# Nanobody edits against a RelE family toxin

The target is a type II toxin-antitoxin system RelE family toxin from Nisaea sp.

Target sequence: MKEVRFTEAAHKQLRSLSEASRITVKIQRYAETGEGNVVALRGSPGFRIRIGNYRAIFTETGTEILVHAVGRRRKIYD

Starting nanobody, numbered sequentially along the chain: EVQLVESGGGLVQAGGSLRLSCVASGIDVEDSYLAWYRQPPGNERDWVATIFGDETSYADSVKGRFTVSRDNAKNTLYLQMNSLEPEDTATYYCWDAFDDIWGQGTLVTVSS

All structures and binding effects described here are computed predictions, not measurements.

## Step 1

Y33L/F52L/F98L is predicted to fall far below the starting design, which remains the running best. Before the edit, binder Y33 (CDR1) rests on target I57 and A69, F52 (CDR2) covers target A9, Q13, H68 and A69, and F98 (CDR3) lies against target R55 and A69 through G71. With leucine replacing these rings, no reliable pose emerges. Losing so much aromatic surface at once may leave the patch around target A69 underfilled.

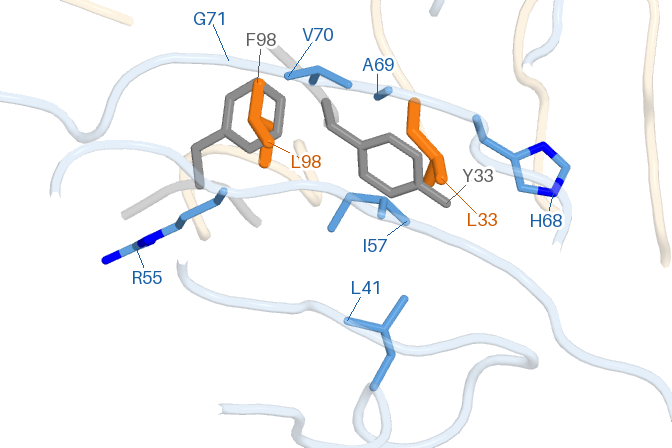
Binder edits F98L and Y33L near target R55, I57 and A69, with old side chains gray, new ones orange and target residues blue. The close-ups each come from a single predicted structure, whose polar contacts are dashed; the discussion ignores those that don't recur across predictions.

## Step 2

The D31S/Y33L/E55Q variant, modelled with the target, is seemingly a much weaker binder. Binder D31 originally grazes target Q13 and R74, while E55 in CDR2 hydrogen-bonds to target T7. The variant has no trustworthy placement. Both the lost Y33 ring and the removal of negative charge facing a basic target could contribute.

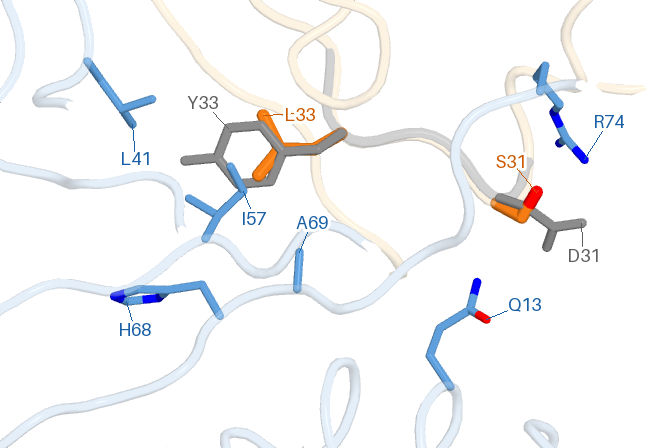
Binder edits Y33L and D31S, laid onto the earlier design's pose, near target Q13, I57, A69 and R74.

## Step 3

Per the model, F52I/F98G probably lowers affinity sharply. Binder I52 keeps only target H68, and G98, with no side chain, merely brushes target R55. The nanobody shifts: its Y33 leaves target A69 and hydrogen-bonds to target S44 and P45, and its E55 lets go of T7. The new polar contacts apparently cannot replace the lost nonpolar packing.

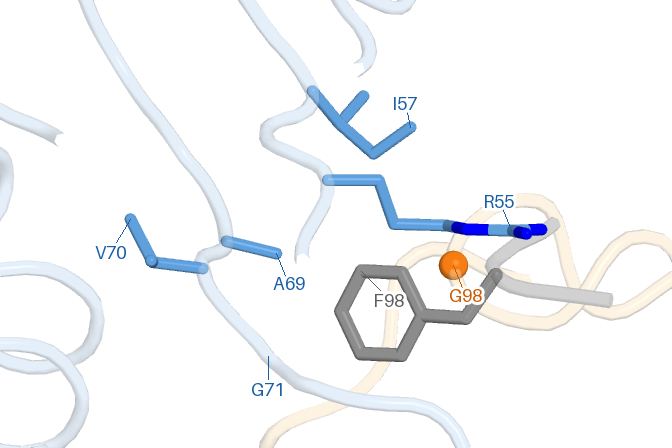
Binder edit F98G beside target R55, I57 and A69 through G71.

## Step 4

Against the running best, G26E/F52K is predicted to do far worse. Binder E26 in CDR1 only skims target R74 through I76, and K52 hardly reaches target A9 and H68. The pose moves, and binder framework residue Y37 trades its hold on target R42 for G43 and S44. A flexible, charged lysine is plausibly a poor match for the surface the phenylalanine covered.

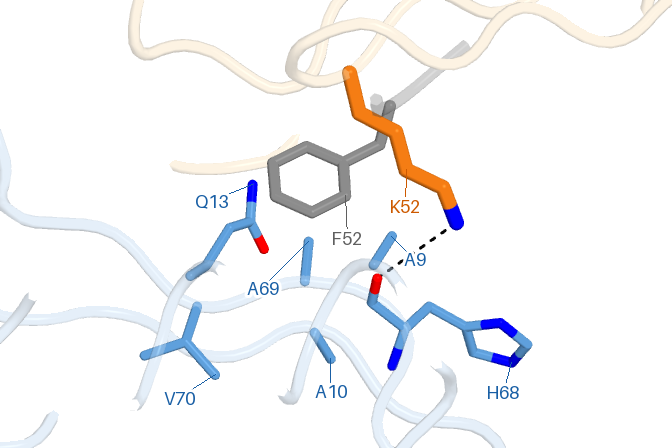
Binder edit F52K near target A9, Q13, H68 and A69.

## Step 5

Modelled in complex, I27L/F52L/D100Q appears to bind much more weakly. In the running best, binder I27 leans on target R74, and D100 in CDR3 forms a salt bridge with target R48. Neutral glutamine cannot supply that charge pairing, and the F52 ring goes too. The variant finds no dependable pose, so the damage cannot be traced to one edit.

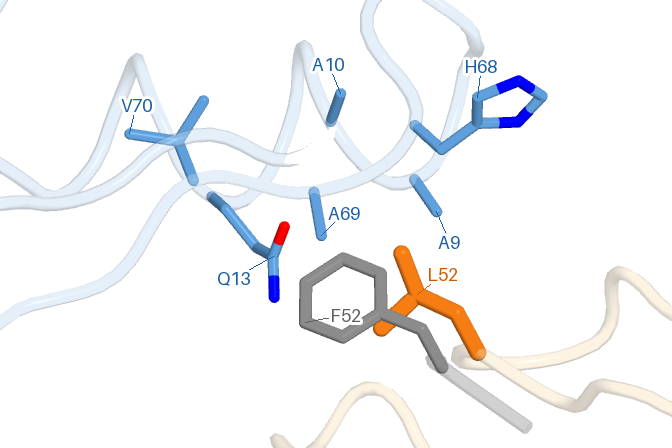
Binder edit F52L near target A9, Q13, H68 and A69.

## Step 6

The model suggests that G26E/D100E lowers affinity. Binder E26 now touches target Y77, and the longer E100 keeps the salt bridge to target R48 while also pairing with R50 and R55. These gains do not explain the result. Glutamate may pay for its extra flexibility, or CDR1 may need its glycine.

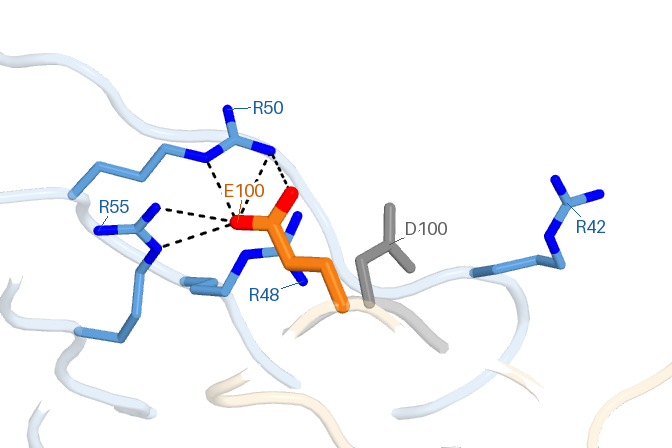
Binder edit D100E among target R42, R48, R50 and R55.

## Step 7

F52P/A97P/F98L is predicted to outperform the running best and takes its place. Binder P97 keeps the backbone hydrogen bond that alanine made to target R48 and adds packing against target L41 and I57. Binder L98 sits against target R55, A56, I57, A69 and V70, and its backbone hydrogen-bonds to R55. Binder P52 retains only target H68.

The pose shifts as well. Binder D31 gains a salt bridge to target K12, Y33 exchanges target A69 for H68, and E55 releases target T7. Proline may stiffen CDR3 in a shape that seats leucine against the target's strands. F98L also appears in step 1, so its value may depend on the accompanying edits.

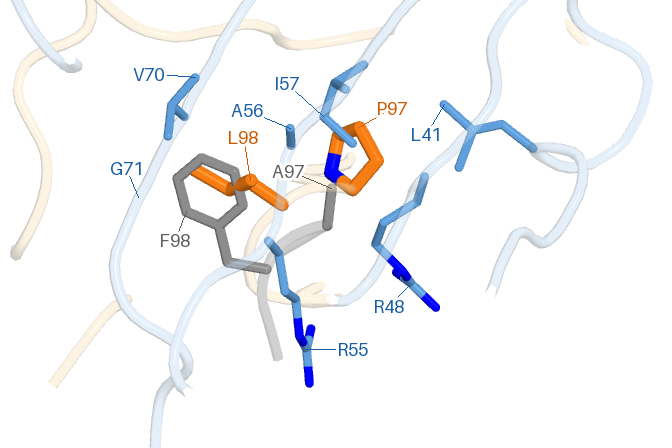
Binder edits F98L and A97P against target L41, R48, R55, A56 and I57.

## Step 8

The D31K/P52S/P97L variant is seemingly a far weaker binder in the model. Binder K31 loses the salt bridge to target K12 and the backbone hydrogen bond to Q13. Binder S52 hydrogen-bonds to the backbone of target H68, while L97 keeps target L41 and R48 but loses I57. Reversing a charge near a lysine and releasing the proline constraints are both plausible costs.

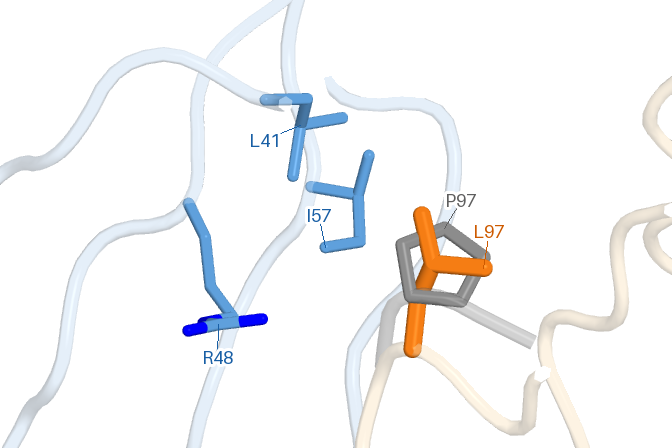
Binder edit P97L near target L41, R48 and I57.

## Step 9

Per the model, S57G/D99Q probably boosts affinity, and it becomes the running best. Binder D99 only rested against target R74, whereas Q99 also hydrogen-bonds to the backbone of target R72 and R74. Glutamine is longer and can donate hydrogen bonds, which may suit this exposed backbone. Binder position 57 in CDR2 goes from grazing target P45 to no lasting contact. Elsewhere, the binder's G26 backbone bonds to target R74 and its P52 leaves H68. The contacts point toward Q99, but neither edit is tested alone.

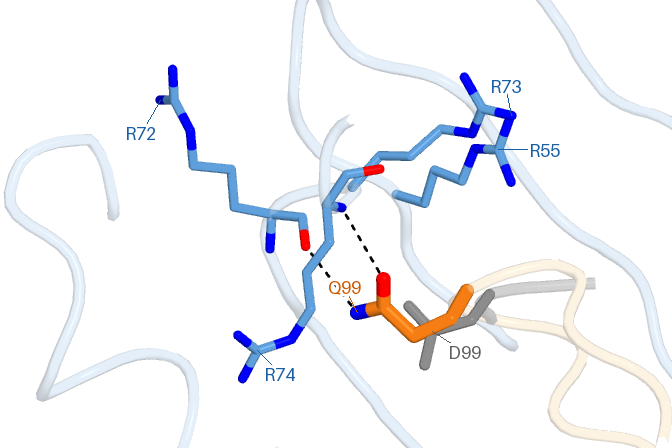
Binder edit D99Q beside target R55 and R72 through R74.

## Step 10

G26P/Y33N/L98I is computed to trail the running best by a wide margin. Binder P26, lacking an amide hydrogen, loses the backbone bond to target R74. Binder N33 swaps target I57 and H68 for A69 and a hydrogen bond to Q13. Binder I98 loses target A56, A69, V70 and the backbone bond to R55, suggesting that branching close to the backbone fits less well than leucine's shape.

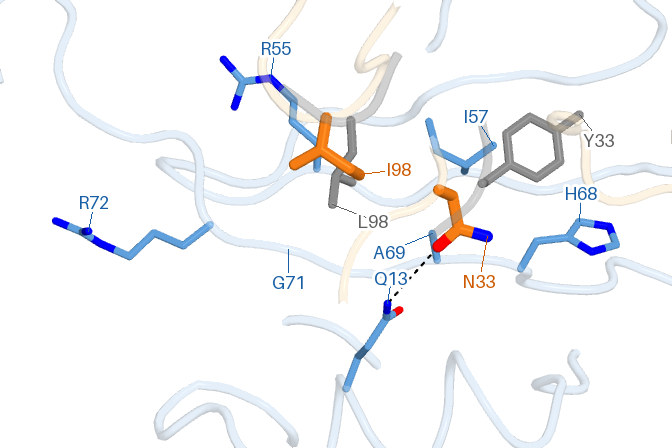
Binder edits L98I and Y33N near target Q13, R55, I57, H68 and A69.

## Step 11

With the target modelled alongside it, D31M/L98P looks like a much weaker binder. Binder M31 keeps its backbone bond to target Q13 and adds packing with A9 and K12. Binder P98 retains only target I57 and A69, and has no amide hydrogen to offer R55. The binder's V2 and G26 also release target R74, and Q99 loses R72, so proline here may distort CDR3.

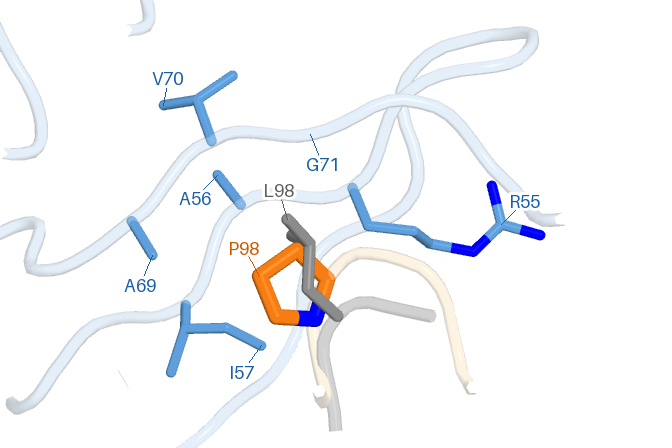
Binder edit L98P near target R55 through I57 and A69 through G71.

## Step 12

The model indicates that L98S/D100G greatly lowers affinity. Serine is too small and polar to reproduce binder L98's packing across the target's strands, and glycine removes the salt bridge from binder D100 to target R48. No credible pose remains, consistent with CDR3 losing nonpolar and charged anchors together.

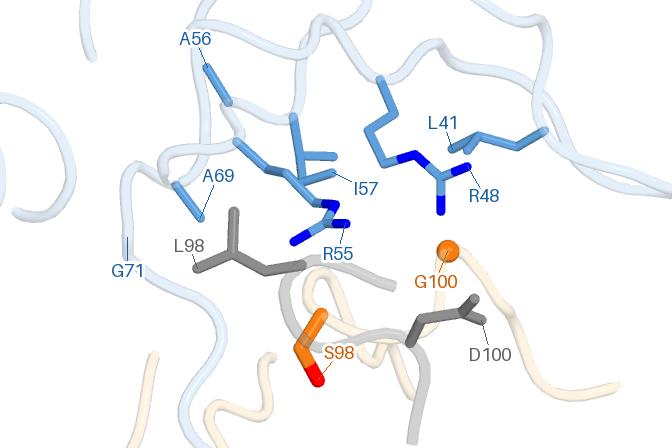
Binder edits L98S and D100G near target R48, R55, I57 and A69.

## Step 13

Y33F/G53E/L98W is predicted to underperform the running best badly. Binder Y33, which lay against target I57 and H68, loses its hydroxyl, and G53 in CDR2, which had no stable contact, gains a charged side chain. The complex cannot be placed with confidence. Tryptophan may be too bulky for binder L98's site, though the other edits could be responsible.

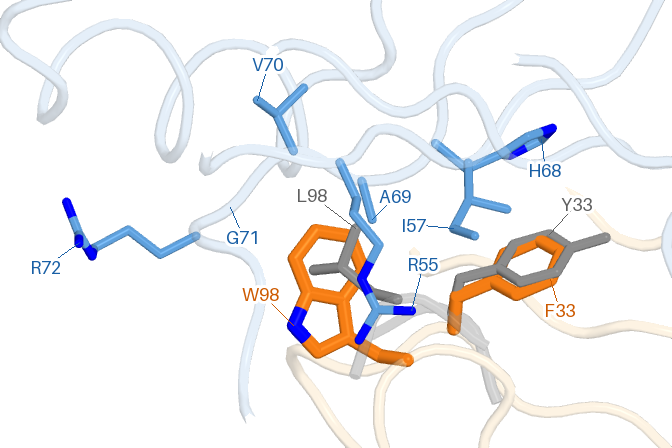
Binder edits L98W and Y33F near target R55, I57, H68 and A69.

## Step 14

The modelled P97I/L98F/Q99D variant seems to bind far more weakly. Binder I97 keeps the backbone bond to target R48 but loses L41 and I57. Binder F98 reaches target G71 but gives up A56 and the backbone bond to R55, and D99 bonds to target R74 without R72. A large hydrophobic side chain evidently does not guarantee proline's packing at binder position 97.

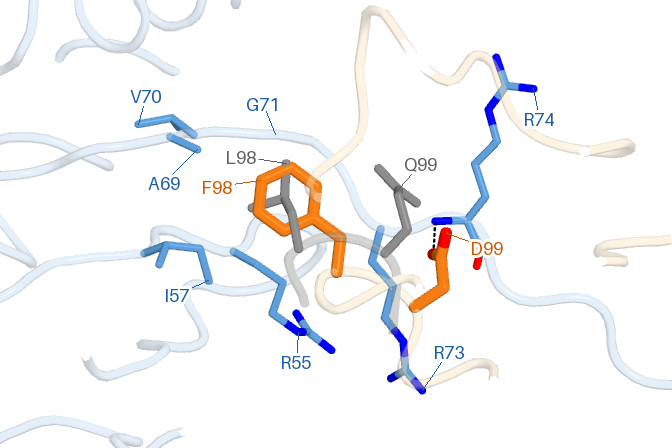
Binder edits L98F and Q99D near target R55, I57, G71 and R74.

## Step 15

Per the model, Y33N/Q99T probably causes a large drop in affinity. Binder N33 touches target A69 in place of I57 and H68, and T99, likely too short to bond as glutamine did, only grazes target R55 and R74. The pose slips, detaching binder V2 and G26 from target R74 and breaking the salt bridge between binder E44 and target R42.

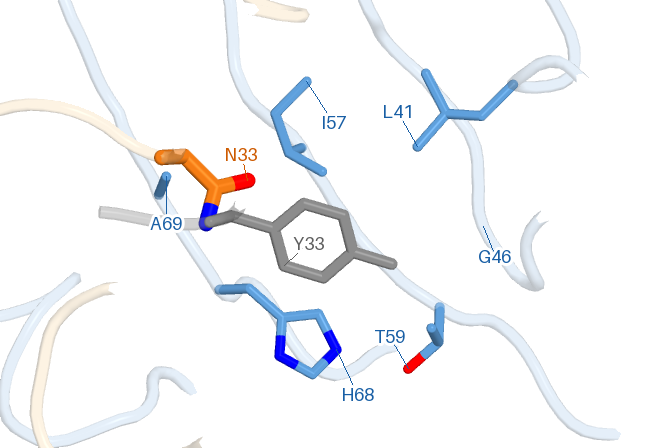
Binder edit Y33N near target I57, H68 and A69.

## Step 16

D31L/W95M/D100Y is expected to underperform the running best. Binder L31 adds packing with target A9 and Q13. In CDR3, binder M95 loses the tryptophan's contact with target L41, and Y100 meets target R48 through packing and a hydrogen bond instead of a salt bridge. Binder P97 also leaves target I57. The losses in CDR3 probably outweigh the added helix contact.

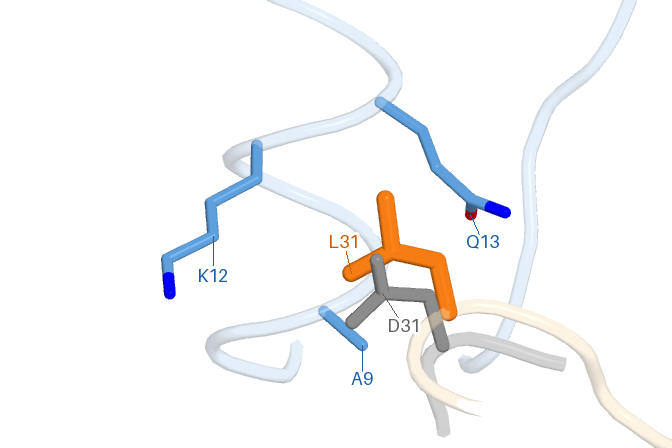
Binder edit D31L beside target A9, K12 and Q13.

## Step 17

Modelled in complex, P97A/L98F/Q99D is seemingly a weaker binder. It restores the starting CDR3, giving up binder position 97's packing with target L41 and I57, position 98's bond to target R55, and position 99's bond to target R72. This supports the three CDR3 changes as a group. The variant differs from step 14 only at binder position 97 and loses less, so alanine appears better tolerated there than isoleucine.

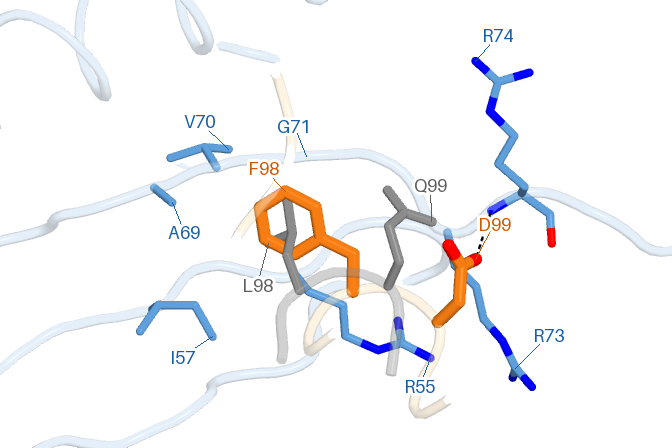
Binder edits L98F and Q99D near target R55, A69, V70 and R74.

## Step 18

According to the model, Y33L/P97Y probably lowers affinity severely. Binder L33 keeps target I57 and trades H68 for A69. Binder Y97 preserves the proline's contacts and adds a hydrogen bond to target S44. However, binder W95 loses target L41, L98 loses target A56, and E44 loses target R42, suggesting that the bulky ring displaces its neighbours or that leucine cannot support the pose as Y33 does.

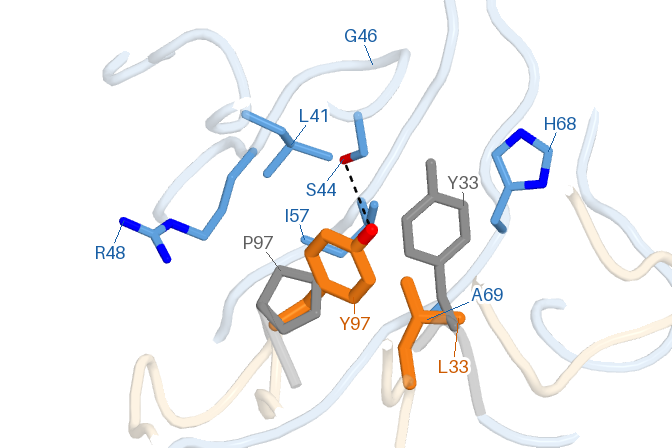
Binder edits P97Y and Y33L near target L41, S44, I57, H68 and A69.

## Final design and what the target wants

The overall best comes from step 9 and carries F52P/S57G/A97P/F98L/D99Q. It is predicted to bind better than the start, with moderate confidence in the interface.

Final sequence: EVQLVESGGGLVQAGGSLRLSCVASGIDVEDSYLAWYRQPPGNERDWVATIPGDETGYADSVKGRFTVSRDNAKNTLYLQMNSLEPEDTATYYCWDPLQDIWGQGTLVTVSS

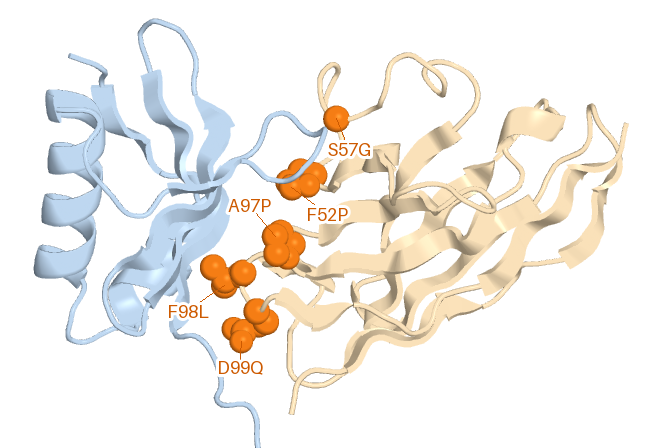
The final complex, with the target pale blue, the binder pale orange and side chains that differ from the start as orange spheres.

The predictions favor an interface centred on CDR3, although every edit comes bundled with others. They favor tryptophan at binder position 95 against target L41, a compact, rigid proline at 97 against target L41 and I57, and leucine at 98 across target R55 through I57, A69 and V70. Binder position 99 suits glutamine, which reaches the backbone of target R72 and R74, and position 100 suits aspartate paired with target R48.

Around this core, the predictions favor keeping binder Y33 against target I57 and H68, G26 beside target R74, and D31 near target Q13. Every variant replacing Y33 is predicted to be far weaker. In the framework, binder Y37, E44 and W47 hold the target loop from R42 to P45, though no edit tests them.

The predictions argue against larger side chains at binder position 97, against tiny, polar, beta-branched, proline or tryptophan residues at 98, and against lysine at 31 or 52. Extra salt bridges or hydrogen bonds alone do not secure a predicted gain: the favored designs keep CDR3's close packing and backbone hydrogen bonds together.